Q: The target is a non-specific serine/threonine protein kinase from Bilateria, possibly a single domain of it: GGNTKPRSLRFTWNMKTTSSLHPDSIIEEIKRVLKANNCDFDQSEKYLLVCMHGDAATDSLVQWEMEVCKLPRLSLNGVRFKRISGTSIGFKNVASKIANELNL

The starting antibody Fv is: VH: EVQLVQSGAEVKKPGSSVKVSCKASGGTFSDYFISWVRQAPGQGLEWMGVIDPYDGSTNYAQKFQGRVTITADESTSTAYMELSSLRSEDTAVYYCARSKGLPDAFDYWGQGTLVTVSS VL: NFMLTQPHSVSESPGKTVTISCTRSSGKIRLDNVQWYQQRPGSAPTTVIYEDDERPSGVPDRFSGSIDSSSNSASLTISGLKTEDEADYYCQSIDNVTSALVFGGGTKLTVL

In silico complex, binder last:
């Protein structure tokens, strides 16, 4: 069910990182790094993950999404991050850590 | 202090072109996207296009494709919007606006430039 | 391509709370950032909310933004209404497929 191929985006402006890897390989690498960083995630669509880290009891809970997109004009794929909830500082910290650890 | 200062009002005849300037101060010019948004009298905001001054890449709203050209000059920290084949419906206030990192959210707006197209 | 639909006008008394809706016609509103702009008569717009719910420096905390995924809508809420809040308000998002910005039609807020 759901979308079986990534959304195609025109520009890299929304991408935290890009890769020539197949979208399936990118999604698996994302899952690996999320697990390594004790982040929970739910795969709401084939190329879209809803991610969570932190503790509601300490008001440090951050939720964000990660989406694998095609960039046809560059013949590349990209990873888009968007905060869903939590502080901007909390989100930027975890997103930077994840992005830096992705082997793409 | 961040400012976007636009060129003065213009009166144009149908069929001509107009080029509006937007001079940015504060910060590094190539770090920010510059969008152009227009507003016809009594109407809402309408996005026209954006430029990334870092590499000159542009994206235009389909409605204006072929009539609008957005350029940037890093040496003067100035963006330009040129609209050709003007019609009376192009009478509007034209705003520049900037965004950082992503072109989706504006942090500062220019004061606006009234362009009047009349015969 | 999607549209953002806002009520044409809303009104409320000083000191009360008003909510302005912004409904996205297709695609999930939650996936893309939503901004809100205030435009007083004769003036350029200014940003009151960015990234769904963040306030720029200098914007009072009585302005708040929210997303409702079930109705595919965003809301701007202004509490403690002041006469100075009388303005036009526009929501805006991005079509990440085309990288085109989309504005709502605008809402005239009257403070009576």
């Amino acid at each position: 069910g759901g979308n079986t191929k990534p959304r195609s985006l025109r520009f890299t402006w929304n991408m935290k990182t890009t890769s020539s890897l197949h979208p399936d390989s990118i999604i698996e690498e994302i899952k690996r790094v999320l697990k390594a960083n004790n982040c929970d995630f739910d795969q709401s669509e084939k190329y879209l993950l809803v991610c969570m880290h932190g503790d509601a009891a300490t008001d440090s809970l951050v939720q964000w999404e990660m989406e694998v997109c095609k960039l046809p004009r560059l013949s590349l794929n990209g990873v888009r991050f968007k905060r869903i909830s939590g502080t901007s500082i909390g989100f930027k910290n975890v997103a930077s850590k994840i992005a830096n650890e992705l082997n793409l | 202090e961040v400012q976007l200062v636009q060129s003065g009002a213009e009166v144009k005849k149908p069929g001509s072109s107009v080029k509006v300037s937007c001079k940015a101060s504060g910060g590094t010019f190539s770090d920010y996207f510059i969008s152009w948004v227009r507003q016809a009298p009594g109407q809402g905001l309408e996005w026209m296009g954006v430029i990334d001054p870092y590499d000159g890449s542009t994206n235009y709203a389909q409605k204006f494709q072929g009539r609008v050209t957005i350029t940037a000059d890093e040496s003067t920290s100035t963006a330009y919007m040129e609209l050709s084949s003007l019609r009376s419906e192009d009478t509007a206030v034209y705003y520049c606006a900037r965004s950082k990192g992503l072109p989706d959210a504006f942090d500062y707006w220019g004061q606006g430039t009234l362009v009047t197209v009349s015969s | 391509n999607f549209m953002l639909t806002q009520p044409h006008s809303v009104s409320e008394s000083p000191g009360k709370t008003v909510t302005i809706s912004c409904t996205r016609s297709s695609g999930k509103i939650r996936l893309d950032n939503v901004q809100w702009y205030q435009q007083r008569p004769g003036s350029a717009p200014t940003t009151v909310i960015y990234e769904d719910d963040e306030r720029p420096s200098g914007v009072p905390d009585r302005f708040s933004g929210s997303i409702d995924s079930s109705s595919n809508s965003a809301s701007l809420t202004i509490s403690g209404l002041k006469t100075e809040d009388e303005a036009d308000y526009y929501c805006q998002s991005i079509d990440n497929v085309t990288s085109a910005l989309v504005f709502g039609g605008g809402t005239k807020l009257t403070v009576l």

A: Every structure and outcome here reflects how a predictive model sees the interface, and none is a laboratory measurement.

Q: With each chain numbered sequentially, H: and L: marking the heavy and light chains and target residues unprefixed, what does L:N96F in CDR-L3 do?

A: It is predicted to be advantageous and becomes the running best. The starting design has no reliable placement on the target, whereas this candidate settles with L:F96 against L9 and N14. A large hydrophobic ring probably offers L9 a better partner than a small polar amide does.

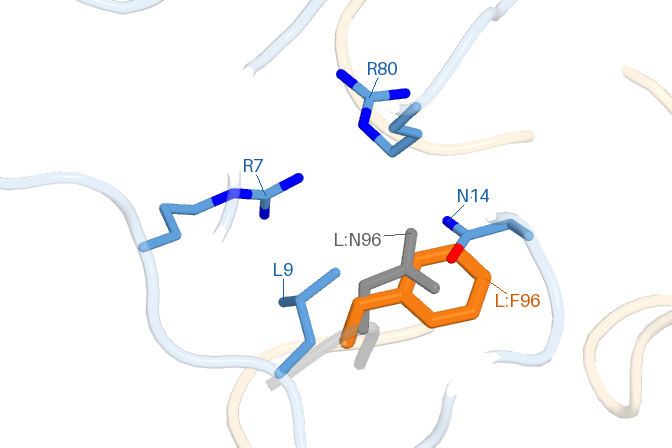
L:N96F is shown near R7, L9, N14 and R80, with the old side chain gray, the new one orange and target residues blue. Each close-up shows one of several predicted models, with close polar atoms joined by dashes; the text goes by what most predictions agree on, which may be fewer bonds.

Q: What about adding a hydroxyl to that ring, with L:F96Y?

A: Predicted affinity is essentially unchanged. Tyrosine rests against L9 and N14 just as phenylalanine does, which suggests that the shared ring is what matters. The running best keeps L:F96.

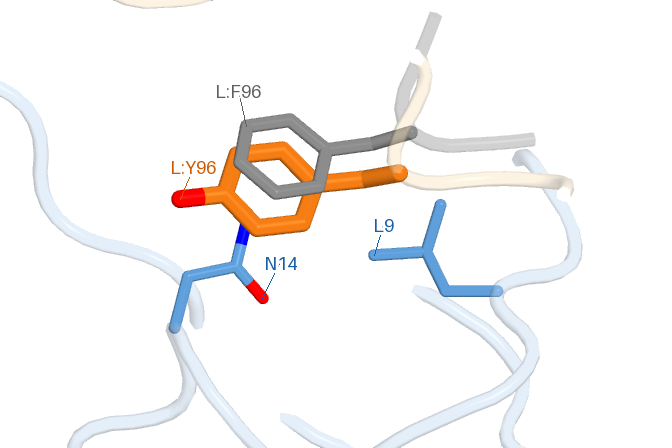
L:F96Y is shown beside the target's L9 and N14.

Q: How does H:P103Y in CDR-H3 fare?

A: Predicted affinity falls steeply, so proline stays. H:P103 lies against W13, but with tyrosine the model cannot place the antibody with confidence. The bulky ring may not fit this part of the interface.

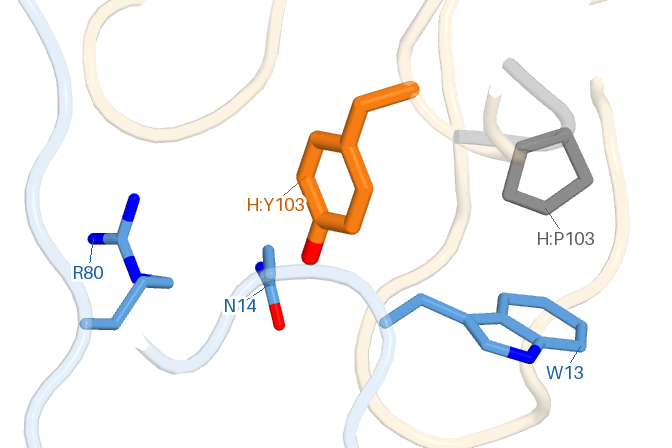
H:P103Y is overlaid on the earlier design's pose, with W13, N14 and R80 of the target.

Q: What happens when H:L102Y in CDR-H3, L:D32Y in CDR-L1 and L:V97E in CDR-L3 come together?

A: The combination is predicted to be severely damaging and is dropped. In the running best, H:L102 contacts W13 and N14, L:D32 forms a salt bridge with R7, and L:V97 grazes the loop from R7 to R10. The candidate has no dependable pose. Losing the charge pair is a plausible cause, but the substitutions cannot be judged separately.

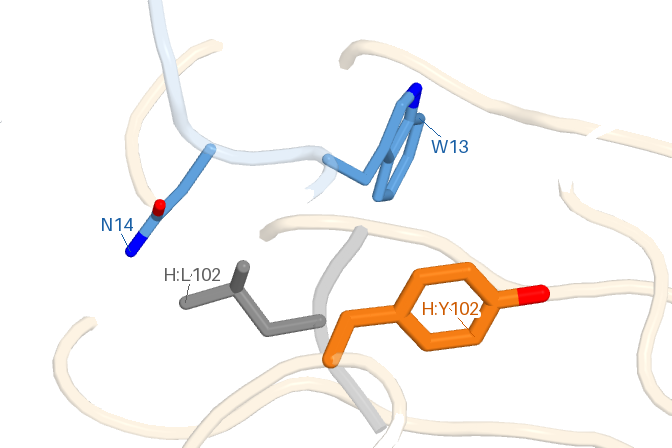
H:L102Y is shown with the target's W13 and N14.

Q: And H:V50I in CDR-H2, with H:K100R in CDR-H3 and L:L31R in CDR-L1?

A: Predicted affinity rises sharply, and all three enter the running best. L:L31 touches L48 and hydrogen bonds to R80 through its backbone. Arginine preserves this and adds salt bridges to E45 and E67 on the target's strands, although it also lies against the similarly charged R7. H:I50 reaches F11, which valine does not steadily touch, while neither residue at H:100 holds a contact.

Elsewhere, H:S57 gains a hydrogen bond to R73 and L:D32 a salt bridge to R80, while the links from H:L102 to N14, L:K28 to E45 and L:E51 to R83 disappear. Pairing arginine with the acidic patch is an attractive explanation, but this candidate does not isolate it.

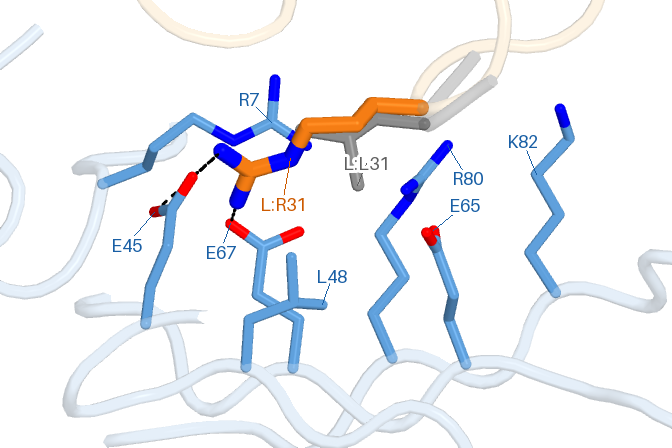
L:L31R is shown among the target's R7, E45, L48, E65, E67, R80 and K82.

Q: What comes of H:L102F in CDR-H3 plus L:T98L and L:S99R in CDR-L3?

A: This candidate is far less likely to bind, by the model, and is set aside. Beforehand, H:L102 brushes W13, L:S99 sits against F11 and L:T98 has no lasting partner. Afterwards, no convincing pose emerges. All three side chains grow, so crowding against the target's loop is possible.

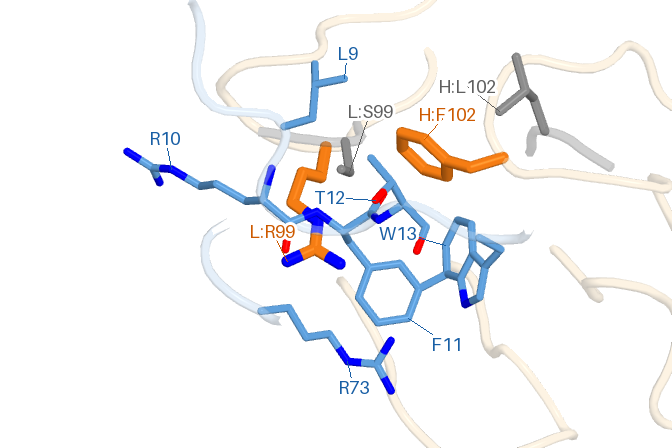
L:S99R and H:L102F are overlaid on the earlier design's pose, near target residues L9 to W13 and R73.

Q: What does L:T98Q do alone?

A: Predicted affinity decreases, so threonine stays. Neither side chain makes a persistent contact with the target, leaving the result unexplained by contacts.

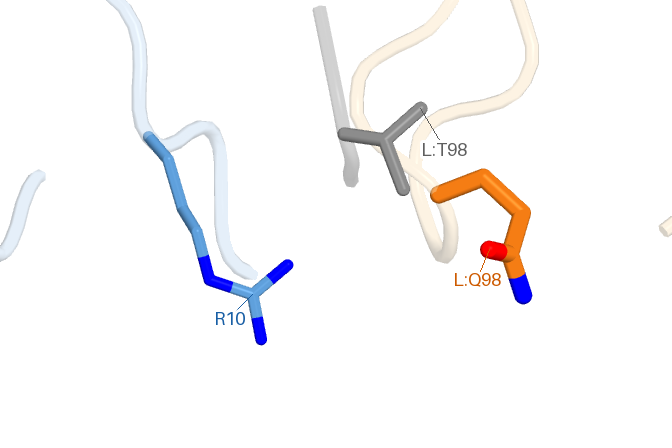
L:T98Q is shown with the target's R10.

Q: How about H:G101P in CDR-H3?

A: It is predicted to bind worse, and glycine is retained. Glycine lightly touches W13 and N14, whereas proline skims only W13, and the hydrogen bond from H:S57 to R73 is lost. Proline restricts the backbone and may disfavor a loop shape that glycine allows.

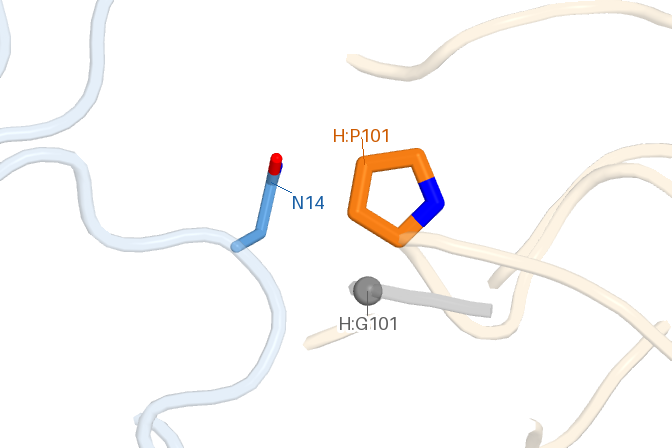
H:G101P is shown near the target's N14.

Q: What is the effect of L:R31S in CDR-L1?

A: It is predicted to be highly damaging, so arginine remains. Serine is too short and lacks the charge to reproduce the salt bridges with E45 and E67, and the model no longer finds a trustworthy pose. This single substitution supports an important role for L:R31.

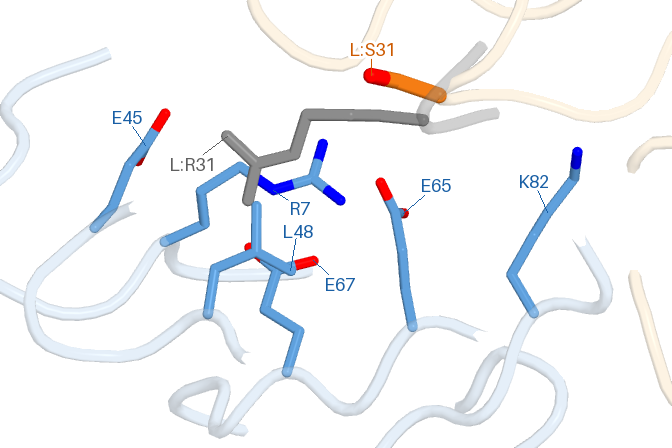
L:R31S is shown with the target's R7, E45, L48, E65, E67 and K82.

Q: And L:V97F in CDR-L3?

A: Predicted affinity falls, and the running best keeps valine. Phenylalanine reaches R7, where valine has no regular contact. That addition does not explain the decline, but it shows that touching more of the target need not improve a prediction.

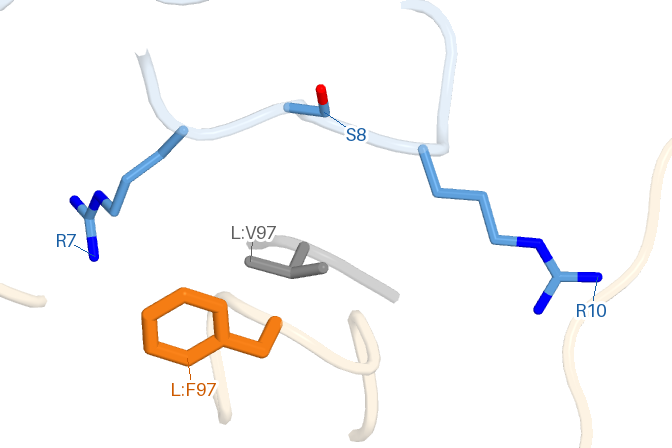
L:V97F is shown beside the target's R7, S8 and R10.

Q: What does H:P103D do in CDR-H3?

A: Predicted affinity increases greatly, making this the running best. Proline's packing against W13 gives way to a salt bridge between aspartate and R80. H:D52 also gains contact with F11 and packs against R73 in a salt bridge, while H:S57 loses its hydrogen bond to R73. A compact acid seems to suit a position within reach of R80, where tyrosine offers bulk without a complementary charge.

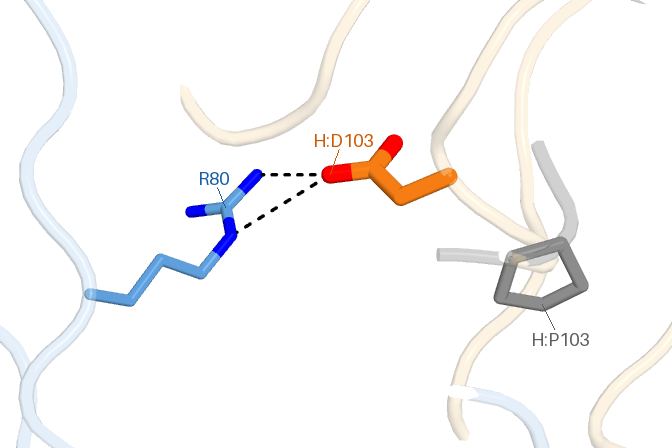
H:P103D is shown with the target's R80, the old binder overlaid on the new pose.

Q: How do H:S57T in CDR-H2, L:D53R in CDR-L2 and L:S99N in CDR-L3 fare together?

A: They are predicted to be tolerated, with no clear gain, so the running best stands. H:T57 sits more firmly against F11 than serine does. L:N99 keeps the contact with R10 and adds hydrogen bonds to the backbone of S8 and R10. L:R53 bonds to the backbone of I84, but replaces a salt bridge to R83 with contact between like charges.

Elsewhere, H:R100 gains a backbone bond to W13 and L:F96 touches S8, while H:Y54 leaves R73 and L:E54 loses its bond to S88. Gains and losses may cancel.

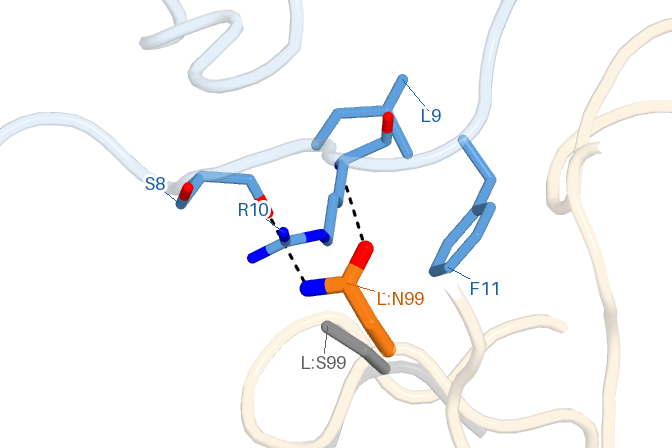
L:S99N is shown with the target's S8, L9, R10 and F11.

Q: What about H:Y54R in CDR-H2 with L:R31Y and L:N33T in CDR-L1?

A: This candidate is predicted to bind much worse and is not kept. L:Y31 retains the L48 contact and the backbone bond to R80, but offers packing and a hydrogen bond to E45 in place of the salt bridges. H:R54 loses tyrosine's contact with R73, and L:T33 grazes only K82, where asparagine also brushes R80.

The pose shifts, separating H:D52 from R73 and H:T58 from R10, while H:L102 meets W13 and L:E51 engages R83. Losing the charge at L:31 probably contributes, though the other substitutions may too.

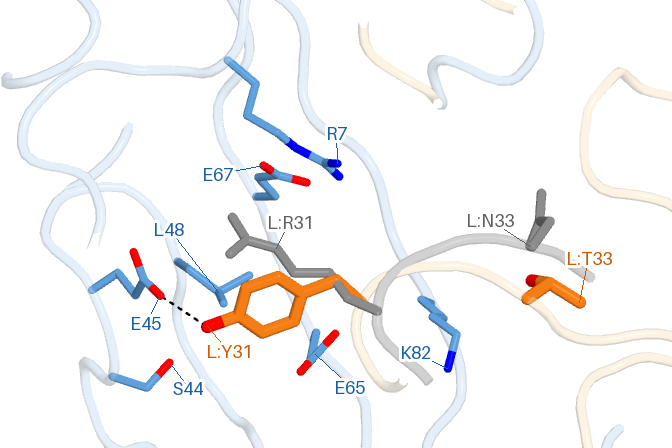
L:R31Y and L:N33T are shown among the target's R7, S44, E45, L48, E65, E67 and K82.

Q: And H:D31S and H:F33Y in CDR-H1, combined with H:D103T in CDR-H3?

A: Predicted affinity decreases sharply, and none is carried forward. H:S31 loses aspartate's packing and backbone bond with W13, and H:T103 loses the salt bridge to R80. H:Y33 still lies against F11 and W13, and trades packing on T12 for hydrogen bonds to the backbone of T12 and W13. H:Y54 also leaves R73, and H:L102 loses its backbone bond to F11. Removing the acids may outweigh the new bonds, but individual effects are unresolved.

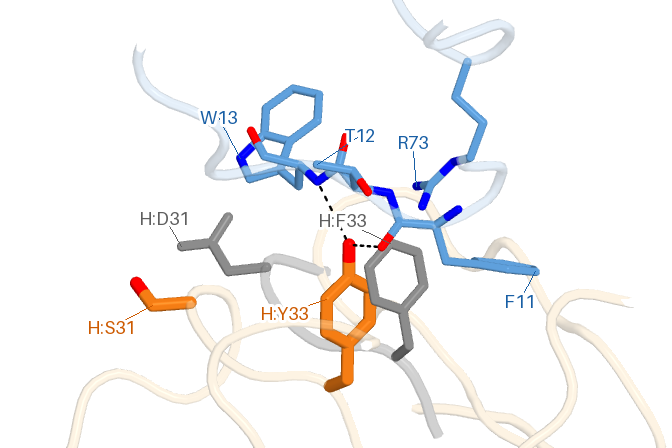
H:F33Y and H:D31S are shown with the target's F11, T12, W13 and R73.

Q: What does H:N59R in CDR-H2 do?

A: It is predicted to be very damaging, so asparagine stays. H:N59 hydrogen bonds to R10 and nestles against R10 and F11. Arginine keeps only the F11 contact and brings a positive charge near R10, suggesting repulsion. The packing of H:D52 against R73 and the backbone bond from H:L102 to F11 also vanish.

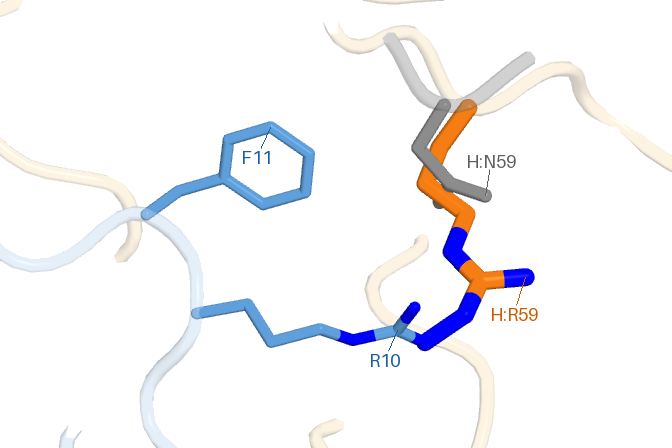
H:N59R is shown beside the target's R10 and F11.

Q: What if L:R31L restores the starting residue in CDR-L1?

A: Predicted affinity falls a long way, and arginine is kept. Leucine cannot form the salt bridges to E45 and E67, and the pose becomes uncertain. Although leucine allows a pose in an earlier background, here it fares poorly, like serine, which points to a need for charge as well as reach.

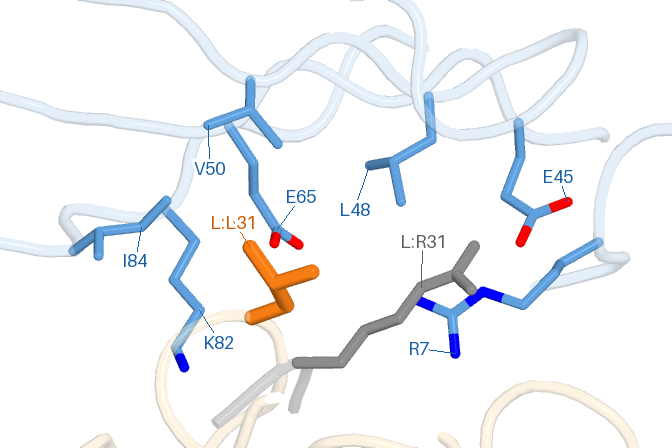
L:R31L is shown among the target's R7, E45, L48, V50, E65, K82 and I84.

Q: How does H:F33S in CDR-H1 turn out?

A: It is predicted to be tolerated, leaving the running best as it is. Phenylalanine spans F11, T12 and W13, while serine contacts only W13. H:D52 and H:Y54 stop packing against R73, but W13 gains contact with H:D52 and a backbone bond with H:R100. These adjustments may compensate for the missing ring.

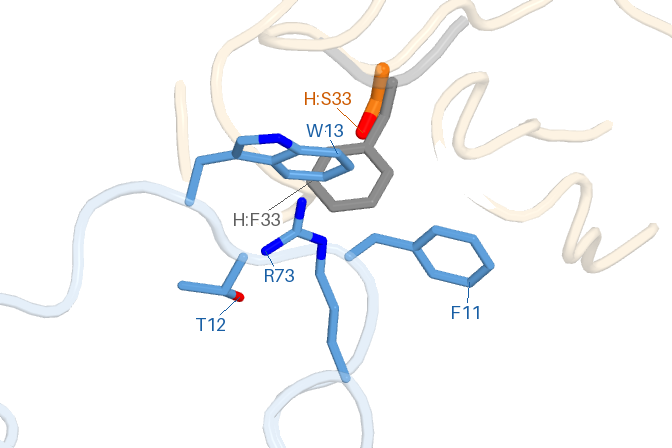
H:F33S is shown with the target's F11, T12, W13 and R73.

Q: And H:N59M in CDR-H2?

A: Predicted affinity holds about level, and asparagine remains. Methionine keeps the F11 contact but gives up the packing and hydrogen bond with R10, while H:R100 picks up N14. That hydrogen bond thus looks dispensable, so arginine's penalty here more likely comes from its charge or size.

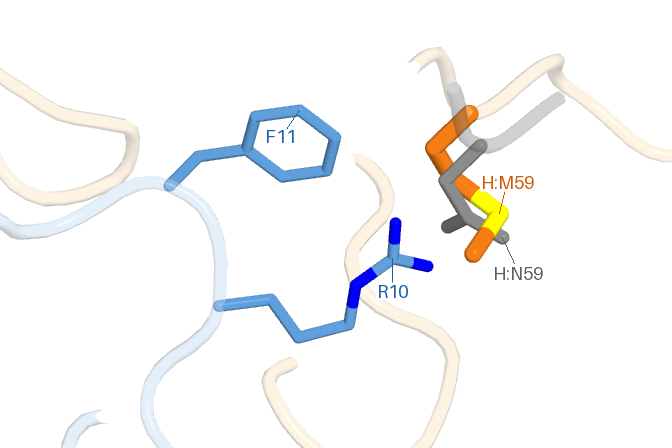
H:N59M is shown beside the target's R10 and F11.

Q: Which design is best overall?

A: It carries H:V50I, H:K100R, H:P103D, L:L31R and L:N96F, has a confidently modelled interface, and is predicted to bind far better than the start: VH: EVQLVQSGAEVKKPGSSVKVSCKASGGTFSDYFISWVRQAPGQGLEWMGIIDPYDGSTNYAQKFQGRVTITADESTSTAYMELSSLRSEDTAVYYCARSRGLDDAFDYWGQGTLVTVSS VL: NFMLTQPHSVSESPGKTVTISCTRSSGKIRRDNVQWYQQRPGSAPTTVIYEDDERPSGVPDRFSGSIDSSSNSASLTISGLKTEDEADYYCQSIDFVTSALVFGGGTKLTVL

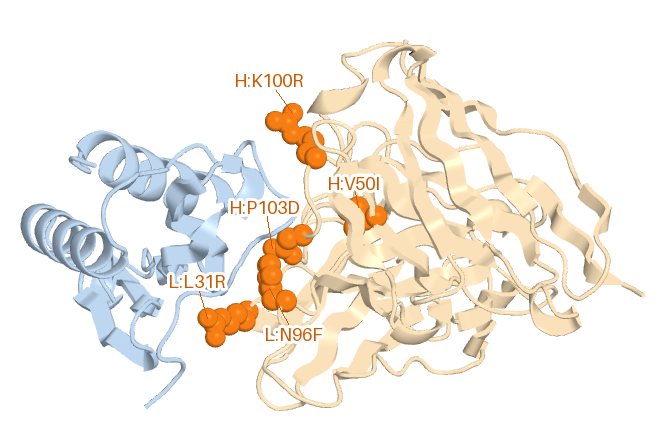
The whole final complex shows the target in pale blue and the binder in pale orange, with side chains that differ from the start as orange spheres.

Q: What does this target want from a binder?

A: The predictions favor complementary charges along its strands, above all arginine at L:31 facing E45 and E67, and aspartate at H:103 facing R80. Other acids pair with the target's basic residues, though none is varied alone: L:D32 with R7 and R80, L:D52 with K82, L:D53 and L:E54 with R83, and H:D52 with R73.

Along the loop from R7 to N14, they favor an aromatic ring at L:96 against L9. H:D31, H:I50 and H:L102 line F11 or W13, while H:33 accepts phenylalanine or serine and H:59 accepts asparagine or methionine. They disfavor uncharged replacements at L:31, arginine at H:59, tyrosine at H:103, proline at H:101, phenylalanine at L:97 and glutamine at L:98.